# Interface mutations in a minibinder designed against HchA

The target is the protein/nucleic acid deglycase HchA, of which the sequence used here may represent one domain.

Target sequence: MSKKVLLVSTSSPEMNGHPTGLWLEELAEPFHIFKENELEVQIVSIQGGTVPIDKNSIPEGVPAQYQDVYELLQDTKALTDVNPADYDGIFFAGGHGPMIDFASNQLVADAILAVSDKNGAIGAVCHGVSAFVDVKDQNGKSFIEGKKITGFTNEEEEAVQLTSKVPFLLETKLREQGAAFEKGDAFAPFAVVDGQIITGQNPGSSAETARLFVKTIA

Starting minibinder, 65 residues: QRRYTREEREERERERRRVLKYAISYIKHAIEEHEKNGDEEDEEEVIEKLLKMLSIFAKILERFR

A model of the two together, with the target as the first chain:
């Protein structure tokens, strides 16, 4: 029986007036890697329907190798349309949209905990790691307390000049909520694994994060 | 000079080119954003933002050489 993965996109086309959405590579690379490793993949977005794409992720338009995923993103199921307990893993793609609709969202938290409770794989890349913000277990303990985690760094946020636009600095927030935050050089590929949790720092980390996720779910 | 294998040099070059594309894209879209929302953004603030992006990305790109 194939393992089943829930691959989650933002539905938010903006962040405090800044146009954004999904970072396409951060969903498309995992999708291809999961399919190549015989995982059954279900794409969802927070609200369903058309997924907004961050224009910075497609500076020359949608790459030919991602056209298949781009077409799937034109009409997605909503997270409420699936039962996360049916999945062996969940993976959160980034872009700045997640800062709006992943962070502190009880629907997202419930999905993470449903997969975690059956020892499933929990993955995220870039700002997709915002899915972990305010996730608490049944004892009120932070899901990421003491966990080795990476995500889009404060230096990377400053490089793209969005420090004043984000509702919070992701790296700072994750550290505040107890993560043992790790990072590499800005925009260099970097991913970490801690048990069932797999995280990648930035868009260039997408493939490595997905490969580590496959290894963990197997 | 730091010695790198052929594969390591090729990977660093690909990473550097990716970062350059990010820098160009973010600068371009910041300019476009200002052109659409000019009444809401101080022109001097946009210039400072663009200069900061150029400076920070230049430093990042040097690390990949």
């Amino acid at each position: 029986m194939s393992k089943k993965v829930l691959l989650v996109s933002t539905s938010s086309p903006e962040m405090n007036g800044h146009p954004t959405g999904l970072w396409l590579e951060e969903l498309a690379e995992p999708f291809h890697i999961f399919k190549e490793n015989e995982l059954e993949v279900q794409i969802v977005s927070i609200q369903g329907g058309t997924v907004p794409i961050d224009k910075n992720s497609i500076p020359e338009g949608v790459p030919a190798q991602y056209q298949d995923v781009y077409e799937l993103l034109q009409d997605t199921k909503a997270l409420t349309d699936v039962n996360p307990a049916d999945y062996d893993g969940i993976f959160f793609a980034g872009g700045h949209g997640p800062m709006i609709d992943f962070a502190s969202n009880q629907l997202v938290a419930d999905a993470i905990l449903a997969v975690s409770d059956k020892n499933g794989a929990i993955g995220a890349v870039c700002h997709g790691v915002s899915a972990f913000v305010d996730v608490k277990d049944q004892n009120g303990k932070s899901f990421i307390e003491g966990k080795k985690i990476t995500g889009f760094t404060n230096e990377e946020e400053e490089a793209v000049q969005l420090t004043s636009k984000v509702p919070f600095l992701l790296e700072t927030k994750l550290r505040e909520q107890g993560a043992a935050f790790e990072k590499g050089d800005a925009f260099a590929p970097f991913a970490v694994v801690d048990g069932q949790i797999i995280t990648g720092q930035n868009p260039g980390s997408s493939a490595e994060t997905a490969r580590l996720f496959v290894k963990t779910i197997a | 000079q730091r010695r790198y294998t052929r594969e390591e040099r090729e990977e660093r070059e690909r990473e550097r080119r990716r970062v350059l594309k990010y820098a160009i894209s973010y600068i371009k879209h910041a300019i476009e954003e200002h052109e659409k929302n000019g009444d809401e953004e101080d022109e001097e603030e946009v210039i400072e933002k663009l200069l900061k992006m150029l400076s920070i990305f230049a430093k990042i790109l040097e690390r990949f050489r």

The site on the target combines nonpolar residues, including W23, A159, V160 and F187, with polar ones such as H18, N56 and Q161 and the acidic side chains of E25, E60, E155, E158 and D185. The binder meets it with two helices. Helix 1 runs from target P189 past W23 to N56 and H18, while helix 2 lies along target residues 155–161 and the loop bearing F187.

Every structure described here, and every gain, loss or tie in binding, is a computational estimate and not a measurement. Each variant is built from, and compared with, the best design at that point, called the parent. Mutations always refer to the binder.

## Helix 1 and the end of helix 2

Against the parent, the Y22V/Y26D variant loses heavily on predicted affinity. In the parent, binder Y22 rests against target W23, F187 and P203, and binder Y26 against target W23, N56 and V160. The variant cannot be placed reliably on the target, so its contacts are unknown. Removing both rings and bringing a carboxylate to a largely nonpolar surface probably undermines the packing, although the share of each mutation is unresolved.

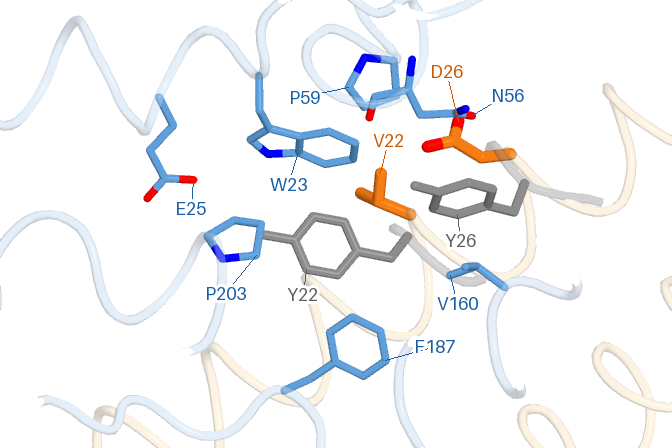
Y22V/Y26D laid onto the parent's pose near target W23, N56, V160 and F187, with old side chains in gray, new ones in orange and target residues in blue. Only one of the repeated predictions is pictured each time, with dashes for its possible hydrogen bonds; the description keeps to bonds found in a majority of the models.

If we introduce Y26T alone, we see much looser predicted binding. Threonine still touches target V160 but does not reach W23 or N56. Binder Y22 also rearranges its contacts, gaining target V160 and losing P203. A short side chain apparently cannot span the space that the ring fills.

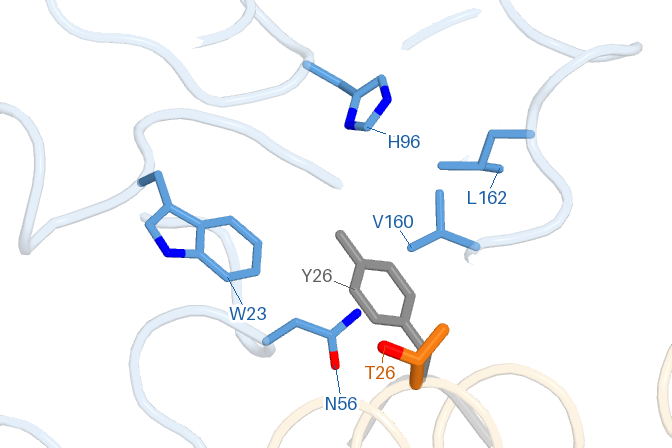
Y26T with target W23, N56, H96, V160 and L162.

For the H29T/K36E variant, the computed affinity holds steady. Binder T29 keeps the hydrogen bond that histidine makes to target N56, but gives up the packing against K55 and N56. K36E removes a positive charge from the vicinity of target K55, and the glutamate finds no lasting partner. The two mutations may each matter little or may offset one another, and neither is carried forward.

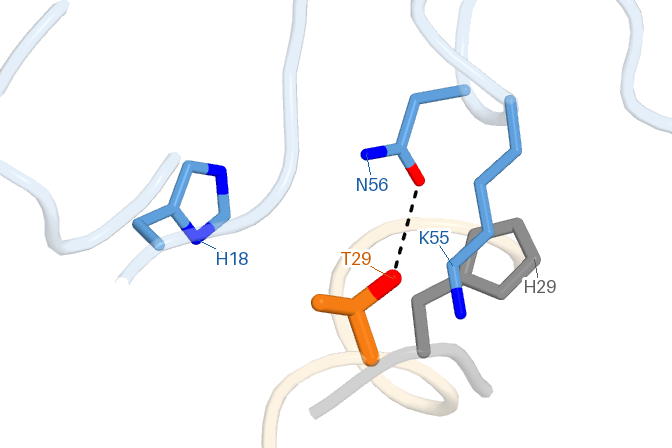
H29T with target H18, K55 and N56.

R18Y/F64Y pushes predicted binding downward. Binder R18 forms a salt bridge with target E25 and lies against G204. Tyrosine replaces the bridge with a hydrogen bond and also bonds to the G204 backbone. At the end of helix 2, binder Y64 exchanges the phenylalanine's packing against target A188 for hydrogen bonds to the backbone of A186 and A188. The new bonds may not repay the cost of taking polar groups out of water, but the loss cannot be assigned to either mutation.

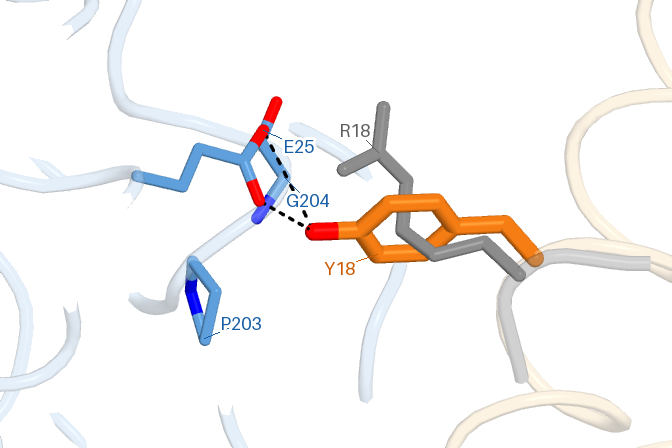
R18Y with target E25, P203 and G204.

Relative to the parent, H29Q is predicted to make the design a better binder of HchA. Glutamine preserves the hydrogen bond to target N56. In place of the histidine's packing against target K55 and N56, it lies against H18 and forms a hydrogen bond to the backbone of P19. Its flexible arm and terminal amide seem well suited to linking these two parts of the site. H29Q is carried forward in the new parent.

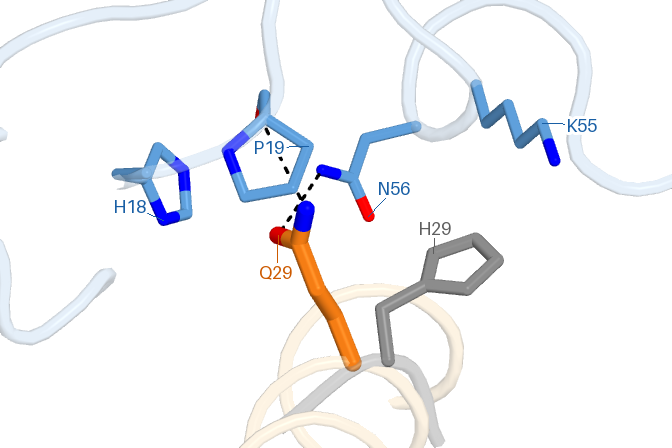
H29Q with target H18, P19, K55 and N56.

## The polar borders of the site

Against this parent, the E33P/K52E variant loses by a wide margin on modelled affinity. Proline removes the hydrogen bond between binder E33 and target H18, and it may also distort helix 1 because it lacks a backbone amide hydrogen. Binder K52, which lies against target Q161, becomes a negative charge close to target E158. Either change could plausibly be harmful, and this variant does not separate them.

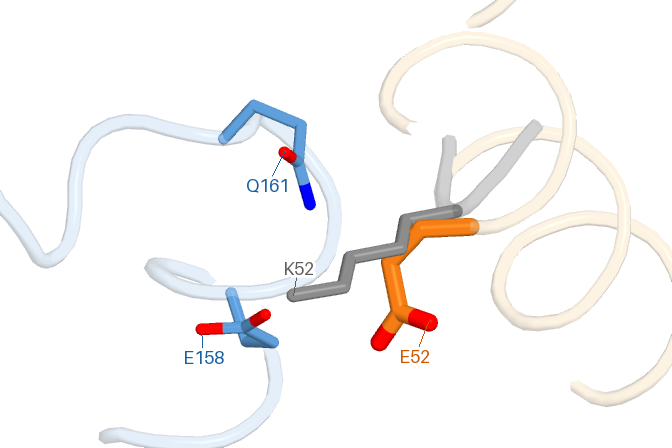
K52E with target E158 and Q161.

If we introduce R18V/R63E, predicted binding stays about level. The salt bridges from binder R18 to target E25 and from binder R63 to target E155 both disappear, and the new glutamate sits near the like charge of target D185. Meanwhile, binder Y22 leaves target F187 and gains a hydrogen bond to E25, and binder F64 picks up contact with F187. The bridges either contribute little or are compensated by these adjustments. The parent is retained.

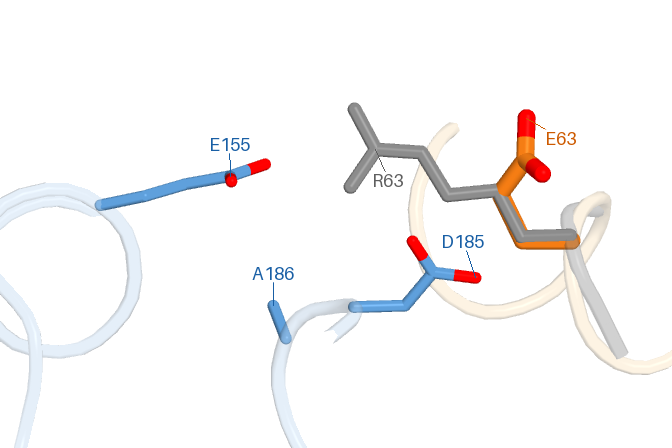
R63E with target E155, D185 and A186.

For the K21Y/M53R variant, the predicted affinity declines sharply. Binder Y21 lies against target P59 and E60 but cannot reproduce the lysine's salt bridge to E60. Binder R53 stays in contact with target Q161, while the methionine's nonpolar contact with V160 gives way to a hydrogen bond to its backbone. Binder K49 and K52 both leave target Q161, the latter pairing with E158. The lost bridge and the added charge beside a nonpolar patch are both possible causes.

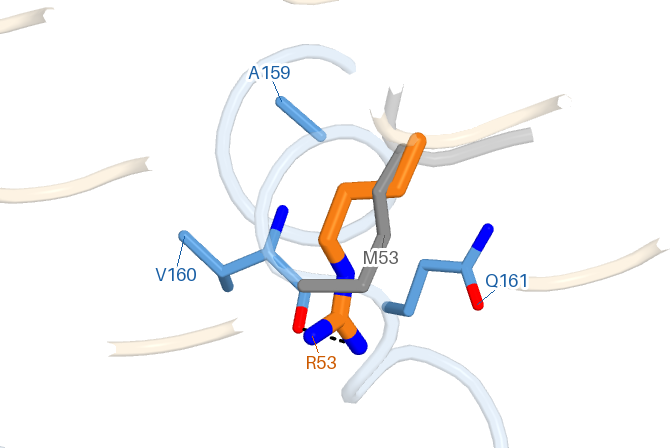
M53R with target A159, V160 and Q161.

S25I pushes computed binding steeply downward. Binder S25 fits against target N56 and forms a hydrogen bond with it. Isoleucine touches target N56 and P59 but has no hydroxyl to offer. Farther along the helix, binder V19 loses target F187 and binder K21 loses its salt bridge to target E60. This pattern suggests that the larger, branched side chain disturbs the seating of helix 1 as well as removing a polar contact.

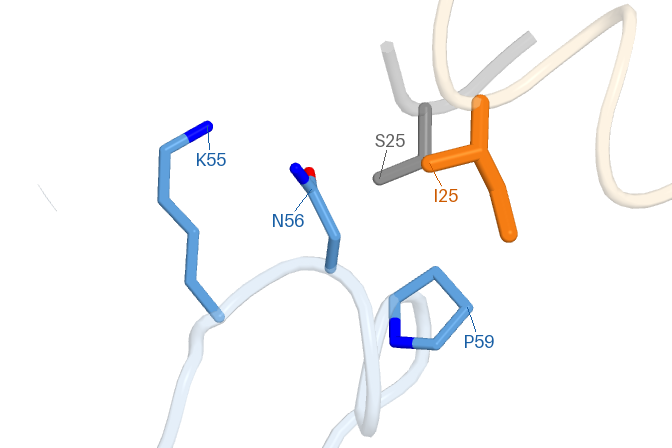
S25I with target K55, N56 and P59.

## Helix 1 beside target W23, E25 and P189

Relative to the parent, Y22L gives an equivalent binder in the prediction. Leucine maintains the contacts with target W23 and F187, though not the one with P203. A sizeable aliphatic side chain therefore appears able to do the main work of this tyrosine. The mutation is not carried forward.

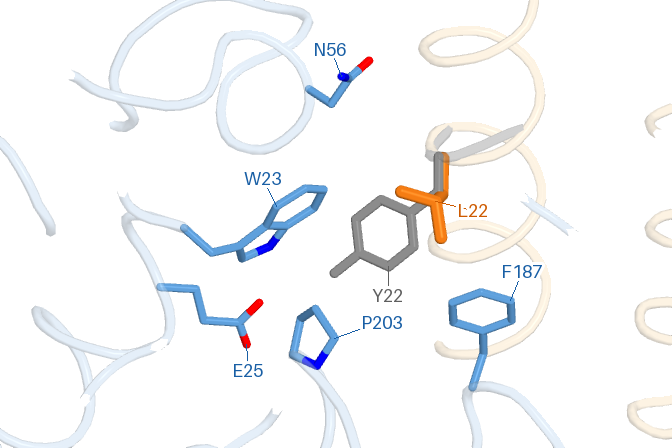
Y22L with target W23, E25, N56, F187 and P203.

Against the parent, the E15D variant ties on predicted affinity. Both acidic side chains rest against target P189, and in the variant binder Y22 gains a hydrogen bond to target E25. Shortening the side chain preserves its charge and its contact, which probably accounts for the tie. The parent keeps E15.

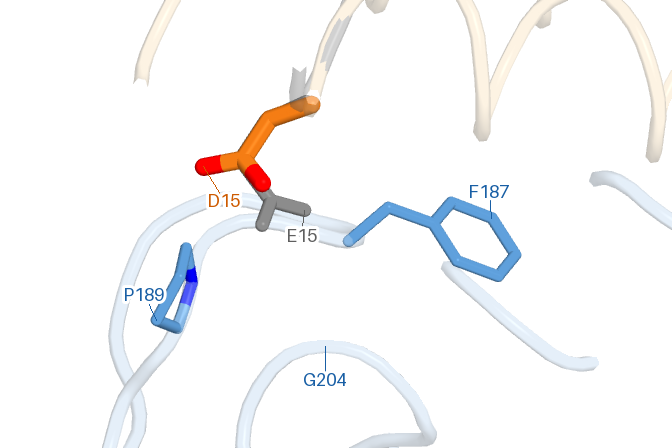
E15D with target F187, P189 and G204.

If we introduce R18V by itself, we see steady binding in the model. Valine makes no persistent contact with the target, so the salt bridge to E25 is lost. As in R18V/R63E, binder Y22 forms a hydrogen bond with target E25 and leaves F187. The arginine thus appears dispensable, perhaps because the tyrosine can take over its partner. The parent is again unchanged.

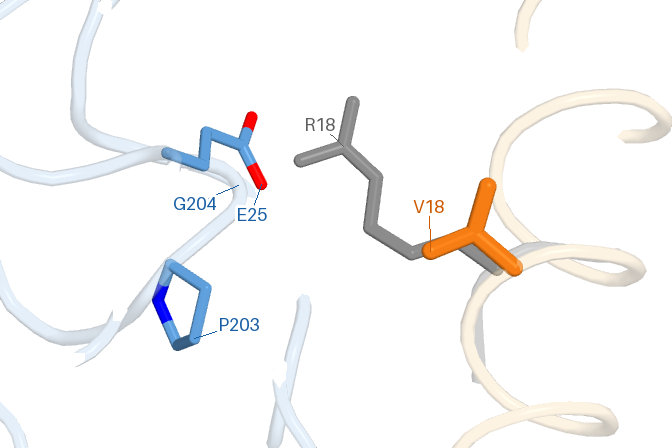
R18V with target E25, P203 and G204.

For the Y26W variant, the expected affinity holds steady. Tryptophan retains the contacts with target W23, N56 and V160, extends to F187, and adds a backbone hydrogen bond to N56. Binder Y22 gives up target F187 and engages E25, S57 and P59. Unlike threonine, another large aromatic residue seems to fill this space adequately, but the added contacts bring no clear advantage and Y26 stays.

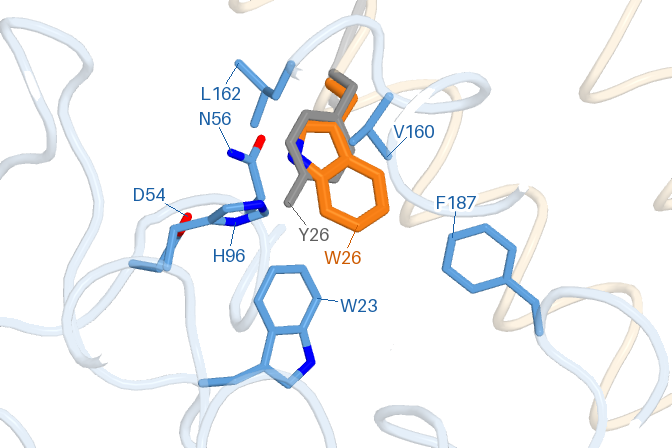
Y26W with target W23, N56, V160, F187 and their neighbours.

## The surface around target E158, A159 and V160

F57Y pushes predicted binding far downward. Binder F57 sits among the nonpolar side chains of target A159, V160 and F187. Tyrosine keeps only A159, to whose backbone it also forms a hydrogen bond. Elsewhere, binder M53 loses target V160 and binder Q29 loses its bond to target P19. A likely explanation is that the hydroxyl cannot be accommodated without moving the ring out of its nonpolar seat.

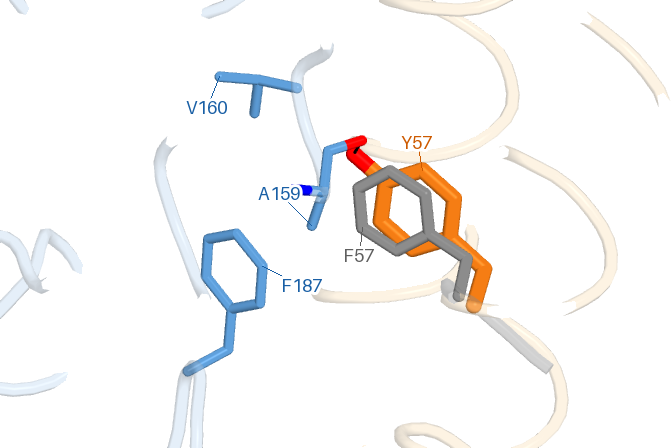
F57Y with target A159, V160 and F187.

Relative to the parent, I56V is predicted to make a poorer binder. Isoleucine touches both target E158 and A159, whereas valine, one carbon smaller, reaches only A159. Binder K52 gains contact with target E158, but this does not rescue the variant. Side-chain reach appears to matter at binder position 56.

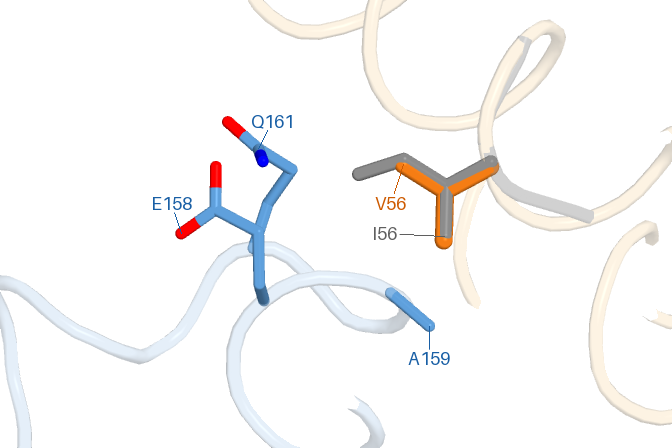
I56V with target E158, A159 and Q161.

Against the parent, the E15I/I56R variant wins on predicted affinity. Binder I15 keeps the contact with target P189 and adds A188, placing a nonpolar side chain against a nonpolar stretch of loop. Binder R56 maintains the packing against target E158 and A159 and adds a salt bridge to E158. Both changes look chemically well matched, but neither is tested alone, so the gain belongs to the pair. Both join H29Q in the new parent.

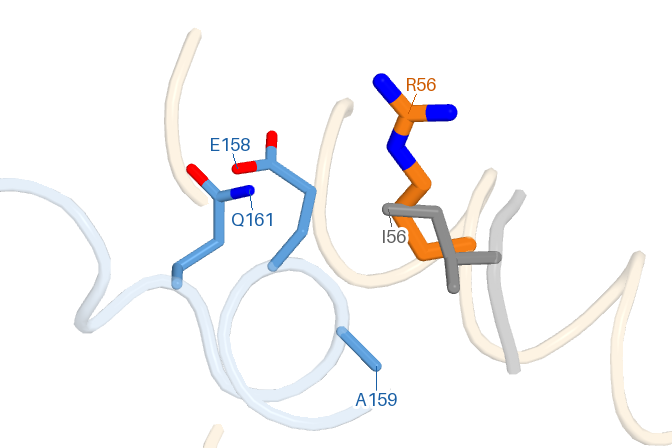
I56R with target E158, A159 and Q161.

If we introduce E11M/Y26Q, modelled binding becomes much looser. Binder E11 only grazes target P189, and methionine makes no stable contact there. Binder Q26 retains target V160 but loses W23 and N56. Nearby, binder S25 and Q29 lose their packing against target N56 and H18, respectively. The resemblance to Y26T points to the missing ring, although a contribution from E11M cannot be excluded.

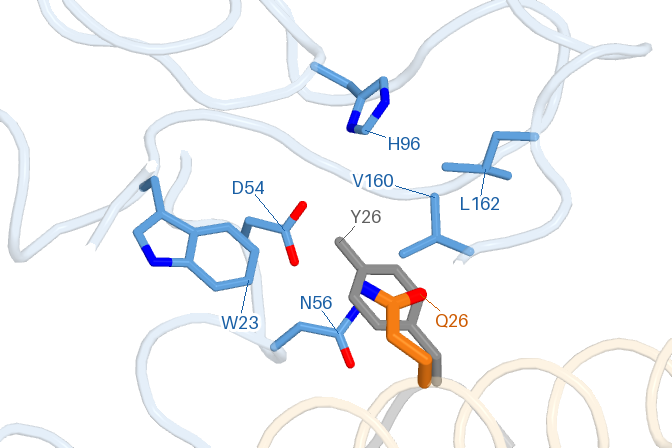
Y26Q with target W23, N56, V160 and their neighbours.

For the Y26T variant of the current parent, the predicted affinity declines steeply. Threonine once more touches only target V160, leaving W23 and N56, while binder Y22 and M53 gain contact with V160. The mutations acquired elsewhere apparently do not relieve the need for a large side chain here, and the parent keeps Y26.

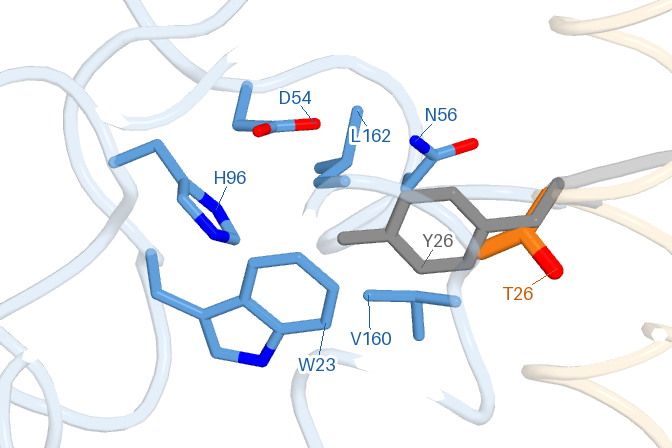
Y26T with target W23, D54, N56, H96, V160 and L162.

## The complete interface

The best design overall is E15I/H29Q/I56R. It is predicted to bind better than the starting design, and its interface is modelled with confidence.

Final sequence: QRRYTREEREERERIRRRVLKYAISYIKQAIEEHEKNGDEEDEEEVIEKLLKMLSRFAKILERFR

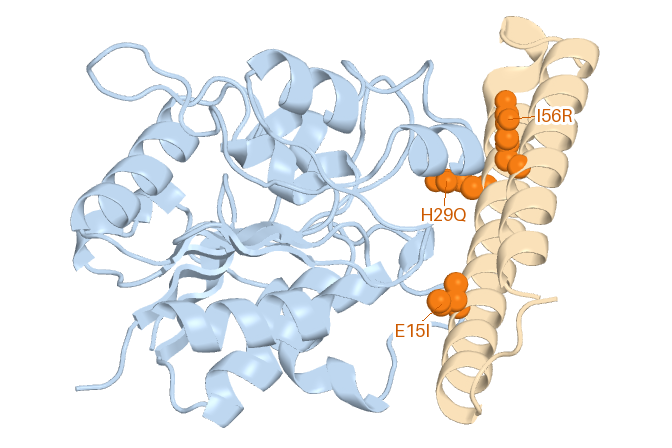
The final complex, with the target in pale blue, the binder in pale orange and the side chains that differ from the start as orange spheres.

The predictions favor a binder that covers target W23, A159, V160 and F187 with closely fitting nonpolar groups. Binder position 26 calls for a large aromatic residue, tyrosine or tryptophan, that spans target W23, N56 and V160. Position 57 strongly favors phenylalanine over tyrosine, while position 22 accepts either tyrosine or leucine.

Around this core, the predictions favor a small hydrogen-bonding serine at binder position 25, beside target N56, and a glutamine at position 29 that links target N56 to the P19 backbone. Isoleucine at binder position 15, against target A188 and P189, and arginine at position 56, against target E158, are favored as a pair. The salt bridges made by binder R18 and R63 appear less important.

The changes to avoid, on these predictions, are a smaller polar residue at binder position 26, a ring hydroxyl at 57, branched bulk at 25 and a shorter side chain at 56. R18Y/F64Y, E33P/K52E and K21Y/M53R are also disfavored as combinations. New hydrogen bonds do not by themselves raise predicted affinity, and the favored polar contacts are those that leave the aromatic packing at binder positions 26 and 57 intact.